Side-chain swaps in an antibody Fv against thioredoxin

The target is thioredoxin from Ignavibacteriota: MKLTAIKDSEFEREVLNAGGLVIANLWAPWSRPSRIALSILEQIGDRHAADLKIVTVNVDKNEKTAKDFGVNKIPTLLFFEGGKLVDRAHGISSLKYLEARINLLISAPASPAMIPQFQSP

The starting Fv, with its heavy (H:) and light (L:) chains each numbered sequentially, is: VH: EVKLQESGPSLVKPSQTLSLTCSVTGDSITNQHWSWIRQFPGNRLEYMGFVLYDGTTGYNPSLKSRISITRDTSKNQYYLDLNSVTTEDTAVYYCANDRGDYWGQGTTVTVSS VL: DIELTQSPATLSVTPGNSVSISCRASQSLYPHDGIYMFFWYQQKSHESPRLLIKYASTLESGIPSRFSGSGSGTDFTLSINSVETEDLAVYFCQQAVSKNVTFGGGTKLEIK

In silico complex, binder last:
């Protein structure tokens, strides 16, 4: 599944005003772990298309989003539910860990305190 | 200006472990991702693996059981260990940043009895 | 894994003529946000490789403008307009889409 690249100007519409669970992948083409995470997220998108929206933000082209969310290292995944940031992860995680985290967010109440935090590598 | 320099033995016997050091100057190794690449006689290049800014590693599947990449951030160095070498591991070994815009000079390693 | 096949293996050229080097991927490469993880390197005798082209078509800083890259899908090309004697080298393509990075077999550019 091809992931949708978005610009800073599209972030509010595509992420903050979207319903349900949205993952924003902040990445850069020069970053090997960013490219690996992109591949993993494409597989996850294929398996969860009905429950999950995934977008990408190239931080070389779109500096505002990284600044707005205090993203200092890439890749960083920002997890939004109903437009509200509910979790974040950085570094590479296995497909198993990412999918487990997503399944918890899909099935859990909309309270961050009830959702286990995964440690990225 | 980032500079990389490989060091280690030029001759290793079969079945031994090949150990190389890459010394990095001009930037902290915690600011980038780093790679090992080797070049066989006849010019063929093979990507061996990486170590990321946070210490996470990844390896070429053809080498996975034999390769280890580590680092020492206090010395600003990263390392290659290749176990159980054979004559087919004879090559020039390069360290490079993972973006590919800075490479070491390369060090020739011969595996021979 | 993605194999890269370069052709020709060797090119002989008179300085001032233009050449093209082909690299074919065993499966289609996916761009993301219009960006291919595909690269070209130059290696002169007794030197380490030097990055020429990143993202299939973007010239690396400090590389002469006579070098250019193009292509999509499975077919990628390095072009050298008006070859100079300093361009004598072996040229390699590389894909680095994910964890597994592969290089083409190389193309040796010789001066006639």
């Amino acid at each position: 599944m091809k992931l949708t690249a978005i610009k800073d100007s599209e972030f509010e519409r595509e992420v903050l005003n979207a319903g349900g669970l949205v993952i924003a992948n902040l990445w850069a083409p020069w970053s090997r772990p960013s490219r690996i995470a992109l591949s993993i997220l494409e597989q996850i998108g294929d398996r969860h298309a009905a429950d999950l929206k995934i977008v990408t933000v190239n931080v070389d082209k779109n500096e505002k989003t990284a600044k707005d969310f205090g993203v200092n290292k890439i890749p960083t995944l920002l997890f939004f539910e109903g437009g509200k940031l509910v979790d974040r992860a950085h570094g590479i995680s296995s497909l198993k860990y990412l999918e487990a985290r997503i399944n918890l967010l899909i099935s859990a109440p909309a309270s961050p305190a009830m959702i286990p935090q995964f440690q990225s590598p | 200006e980032v500079k990389l320099q490989e060091s280690g033995p030029s001759l290793v016997k079969p079945s031994q472990t090949l150990s190389l050091t890459c010394s990095v100057t001009g930037d902290s190794i915690t600011n980038q991702h780093w790679s090992w690449i080797r070049q066989f006689p006849g010019n063929r290049l093979e990507y061996m693996g990486f170590v990321l800014y946070d210490g996470t590693t990844g390896y070429n599947p053809s080498l996975k059981s034999r390769i280890s990449i580590t680092r020492d951030t206090s010395k600003n160095q990263y390392y290659l260990d290749l176990n159980s070498v054979t004559t087919e591991d004879t090559a020039v070994y390069y360290c490079a940043n993972d973006r590919g815009d800075y490479w070491g000079q390369g060090t020739t390693v011969t595996v021979s009895s | 894994d993605i194999e890269l096949t370069q052709s020709p293996a060797t090119l002989s050229v008179t300085p001032g003529n233009s050449v093209s080097i082909s690299c074919r991927a065993s499966q289609s490469l996916y761009p993301h946000d219009g960006i291919y993880m595909f690269f070209w390197y130059q290696q002169k005798s007794h030197e380490s490789p030097r990055l020429l082209i990143k993202y299939a078509s973007t010239l690396e800083s400090g590389i002469p403008s006579r070098f250019s890259g193009s292509g999509s899908g499975t077919d990628f090309t390095l072009s050298i307009n008006s070859v100079e004697t300093e361009d004598l080298a072996v040229y390699f393509c590389q894909q680095a889409v994910s964890k597994n990075v592969t290089f083409g077999g190389g193309t040796k550019l010789e001066i006639k």

All structures and binding effects here are computed predictions that only experiments could confirm.

Which way does predicted affinity move with H:T30K, a swap at a CDR-H1 threonine that has no steady contact with the target? It stays about where it is. The lysine finds no lasting partner either, which probably explains why its extra length and charge matter so little. The starting design remains the template, the best design so far.

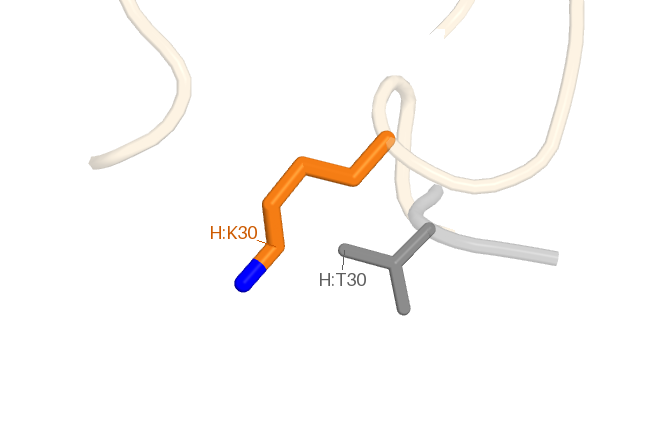
H:T30K is shown with the old side chain in gray and the new one in orange; target residues, blue in close-ups, are too distant to appear here. In every panel, a dashed line is a polar contact in that particular model; the description keeps to bonds found in a majority of the models.

Imagine a mutant that differs from the template only by H:L52M and L:S98T. In CDR-H2, H:L52 rests against target P33 and I92, while L:S98 in CDR-L3 grazes target R32, R35, I36 and S39. How would its affinity compare? It is predicted to be far lower, and the mutant cannot be placed reliably on the target. Flexible methionine may fit the nonpolar patch less well, or threonine's added methyl may crowd the target helix, but the two effects cannot be separated. Neither swap is kept.

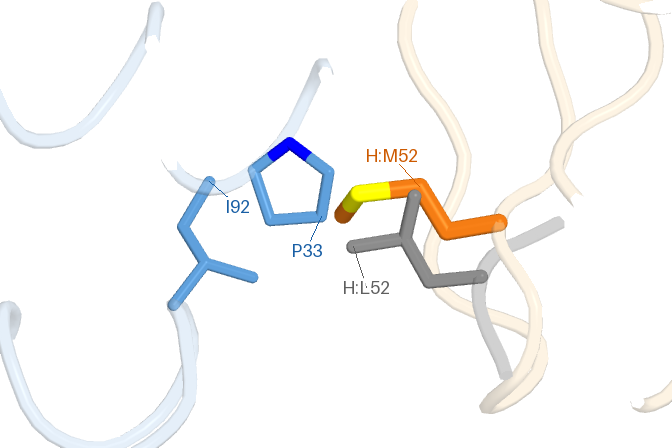
H:L52M is shown beside target P33 and I92.

In CDR-L1, L:D33 touches target A5 and forms a salt bridge with target K61, and L:I35 lies against target P29. Does binding survive L:D33F and L:I35W intact? No, predicted binding weakens sharply, leaving no dependable bound structure. Losing the charge pair and fitting in two bulky rings are both plausible costs, though neither swap can be blamed individually. The template stands.

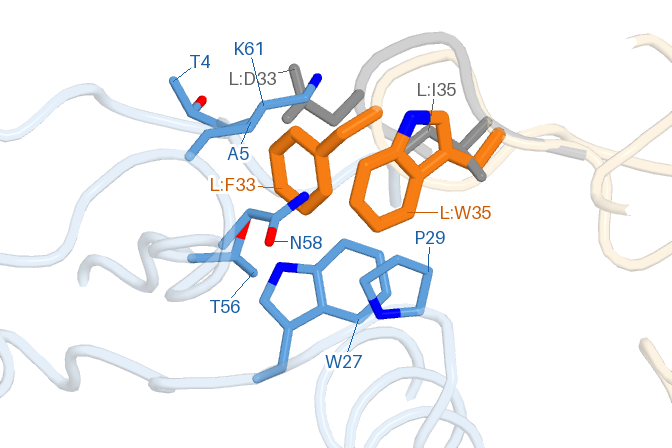
L:D33F and L:I35W are laid onto the template's pose, near target A5, W27, P29 and K61.

Is the binder improved by H:D54N, which turns a CDR-H2 aspartate with no persistent target contact into a neutral amide? It appears not; computed binding becomes much worse, and the swap is dropped. No clear binding arrangement emerges for the mutant, and the aspartate's contacts do not explain the loss.

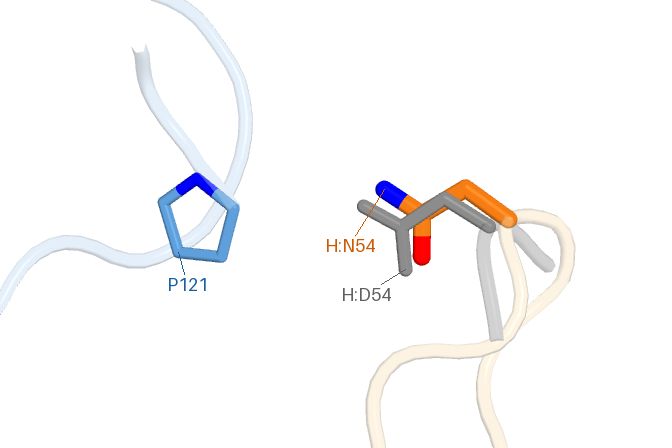
H:D54N is laid onto the template's pose, with target P121 drawn.

H:D98 in CDR-H3 sits against target R32 and makes a salt bridge with it. Would ordering H:D98A give a better binder than the template? No, the prediction is a far worse one, with no well-defined position on the target. Alanine removes the carboxylate, so the likely cost is leaving the positive arginine without this partner. The aspartate stays.

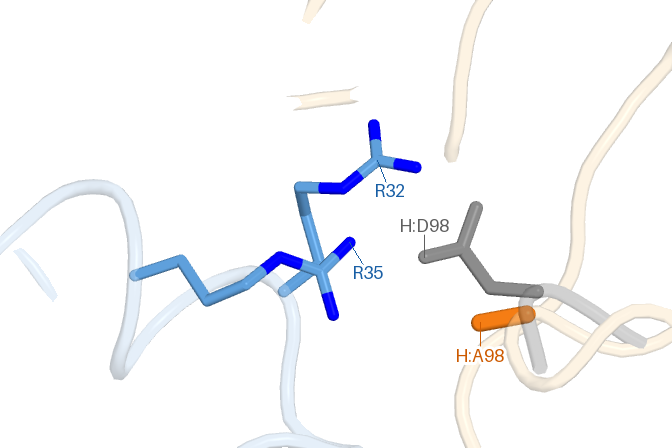
H:D98A is overlaid on the template's pose beside target R32 and R35.

In which direction does affinity move with H:D98N, which replaces that same partner of target R32 with an amide of similar size? The prediction moves steeply downward, and again the complex is uncertain. Asparagine keeps roughly the shape of aspartate and can still form hydrogen bonds, which suggests that the negative charge is what counts here. The template is unchanged.

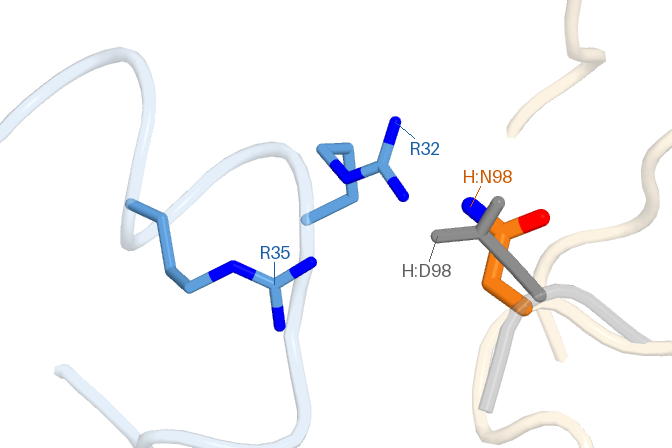
H:D98N is overlaid on the template's pose beside target R32 and R35.

Suppose the only change is H:H33S, at a CDR-H1 histidine that leans on target P33. How does this mutant compare with the template? Its predicted affinity is higher. The serine only brushes target P33, but H:Y53 now settles against that proline and hydrogen-bonds to the backbone of target I74 and I92. Removing the histidine ring may let the tyrosine sit closer, so the benefit seems to come through another residue. This mutant becomes the template.

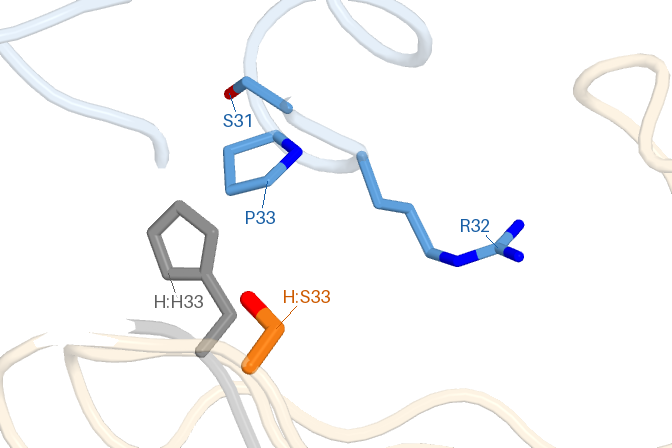
H:H33S is shown with target S31, R32 and P33.

H:T30 still has no steady target contact, and L:A96 in CDR-L3 only skims target R32 and R35. Does binding hold up under H:T30K together with L:A96D? Yes, and it is predicted to improve. L:D96 forms salt bridges with both arginines, while H:K30 stays unengaged and L:M37 loses its contact with target W27. Since H:T30K alone changed little earlier, the new charge pairing is the likelier cause, although L:A96D is not tested by itself. Both swaps enter the template.

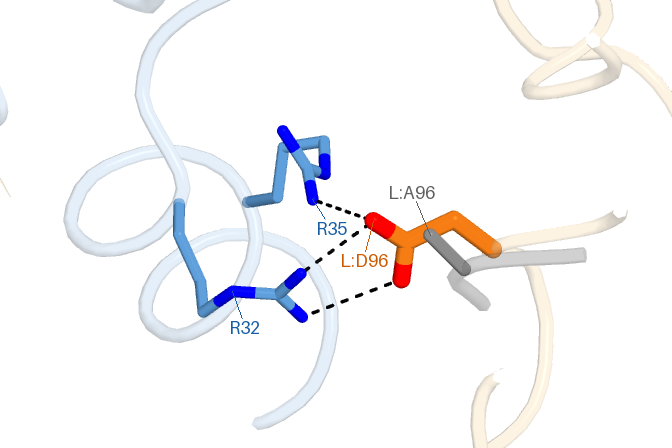
L:A96D is shown with target R32 and R35.

H:D98 still lies against target R32, sharing its charge pairing with L:D96. Does H:D98W improve this template? Apparently not; modelled binding is far weaker, and no trustworthy complex results. Alanine, asparagine and tryptophan differ widely in size, yet all lack the charge and all fare badly. The acid at L:96 does not rescue this mutant, though the large indole may add crowding of its own. The swap is discarded.

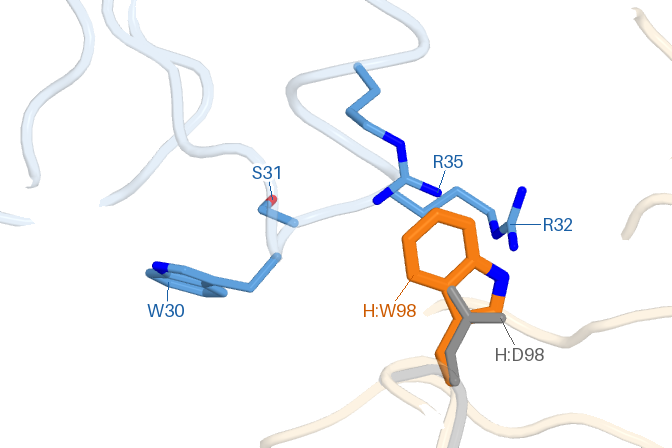
H:D98W is placed on the template's pose among target W30, S31, R32 and R35.

H:F50 in CDR-H2 presses against target R32, and L:D96 pairs with target R32 and R35. Would a mutant carrying H:F50K and L:D96V be a better binder to order? No, it is expected to be much worse, and its placement on the target is unresolved. Together the swaps remove a ring and an acid and add a positive charge near the arginines. Any of these could hurt, and neither swap is carried forward.

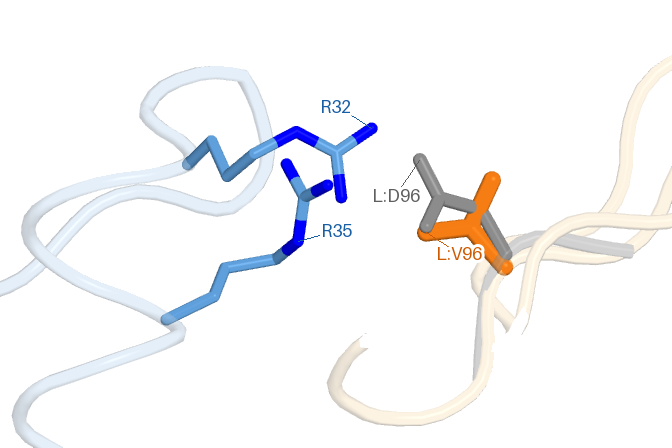
L:D96V is placed on the template's pose next to target R32 and R35.

Where does affinity go with L:K99Y, at a CDR-L3 lysine that has no stable target contact in the current template? It is predicted to stay roughly level. Tyrosine makes no lasting contact either, so this position probably contributes little with either side chain. The template keeps its lysine.

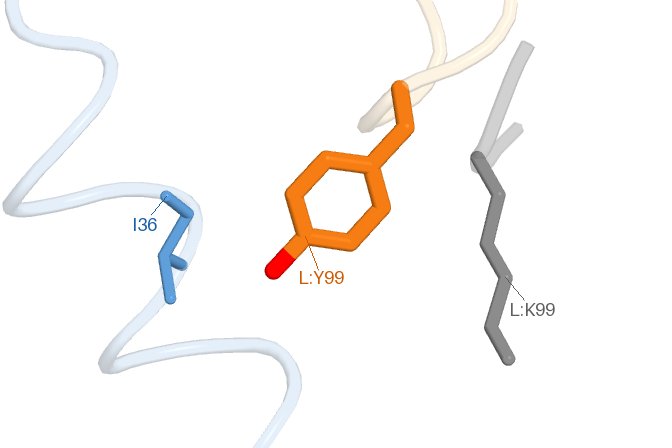
L:K99Y is shown near target I36.

Picture the template with only H:F50L, which exchanges the ring lying against target R32 for a smaller aliphatic group. How would affinity compare? It is computed to be far lower, with no convincing bound arrangement. Leucine is still hydrophobic, so the arginine may need the flat aromatic face, perhaps for a cation–π interaction, or simply the greater bulk. Phenylalanine is retained.

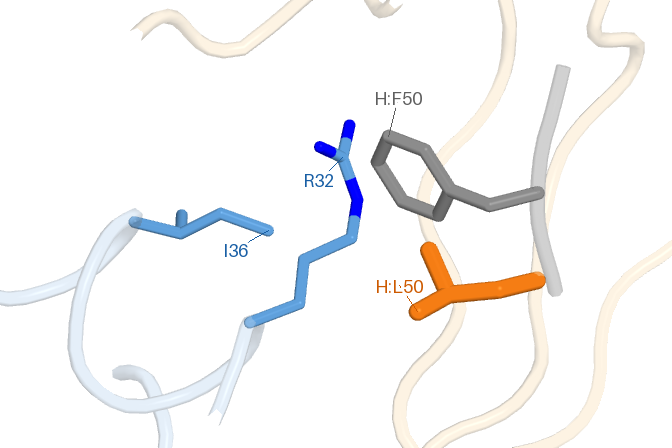
H:F50L is shown with target R32 and I36.

L:Y30 in CDR-L1 touches target K2, and L:D96 bridges target R32 and R35. Does binding come through L:Y30G and L:D96E intact? No, it weakens in the prediction. Glutamate keeps both salt bridges and H:Y47 gains a hydrogen bond to target R32, but glycine loses the contact with target K2. That loss, a looser loop or a poorer fit of the longer acid could each be responsible. Both swaps are left behind.

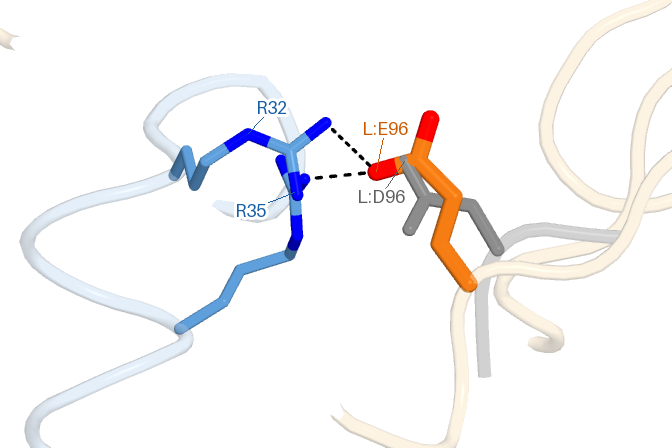
L:D96E is shown beside target R32 and R35.

Is the binder improved by L:P31F, at a CDR-L1 proline with no consistent target contact? It appears so; predicted binding strengthens. The phenylalanine nestles against target W27, R35 and L38, while L:H32 gains contact with target A5 and L:I35 with target W27. The ring probably covers a largely nonpolar patch that proline could not reach, and removing proline may also let the loop adjust. The swap joins the template.

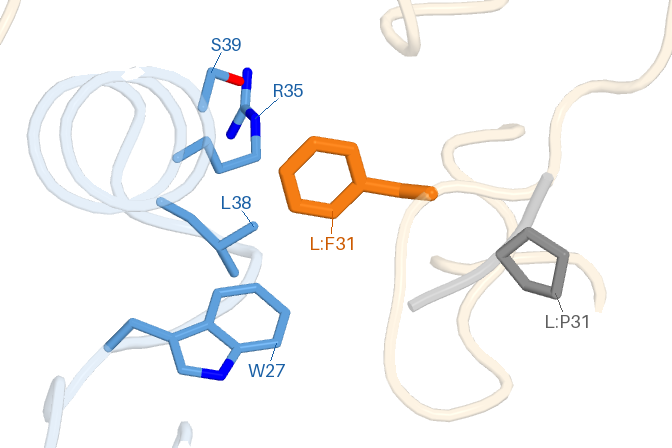
L:P31F is shown with target W27, R35, L38 and S39.

The best design overall carries H:T30K, H:H33S, L:P31F and L:A96D. Its interface is modelled with confidence, and it is predicted to bind far better than the start. Its sequence is: VH: EVKLQESGPSLVKPSQTLSLTCSVTGDSIKNQSWSWIRQFPGNRLEYMGFVLYDGTTGYNPSLKSRISITRDTSKNQYYLDLNSVTTEDTAVYYCANDRGDYWGQGTTVTVSS VL: DIELTQSPATLSVTPGNSVSISCRASQSLYFHDGIYMFFWYQQKSHESPRLLIKYASTLESGIPSRFSGSGSGTDFTLSINSVETEDLAVYFCQQDVSKNVTFGGGTKLEIK

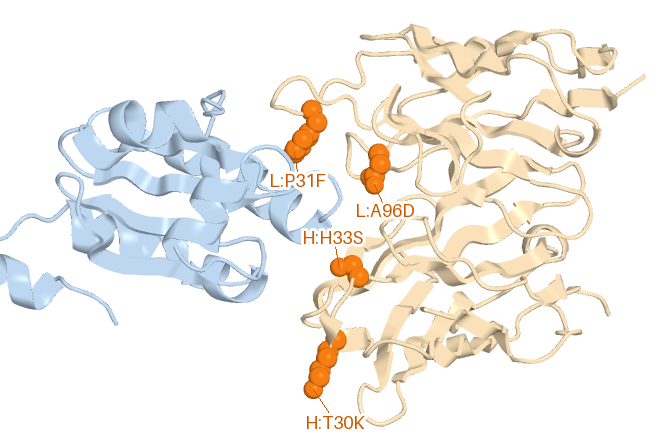
The whole final complex is shown with the target in pale blue, the binder in pale orange and the side chains that differ from the start as orange spheres.

Above all, the predictions favor acids facing the target's arginines: aspartate at H:98 for target R32, and aspartate at L:96 for both target R32 and R35. They also favor phenylalanine at H:50, lying against target R32. Near target P33 and I92, they prefer a small serine at H:33, alongside the nonpolar H:L52 and the hydrogen-bonding ring of H:Y53.

On the light chain, the predictions favor an aromatic ring at L:31 against target W27, R35 and L38. Around it, L:H32 hydrogen-bonds to target T56, L:D33 pairs with target K61, and L:I35 and L:Y55 cover target P29. H:30 and L:99 appear tolerant of the swaps tried.

The predictions argue against neutralizing H:D98 or H:D54, and against trading the ring of H:F50 for leucine. They also disfavor, as pairs, H:L52M with L:S98T, L:D33F with L:I35W, H:F50K with L:D96V and, less severely, L:Y30G with L:D96E.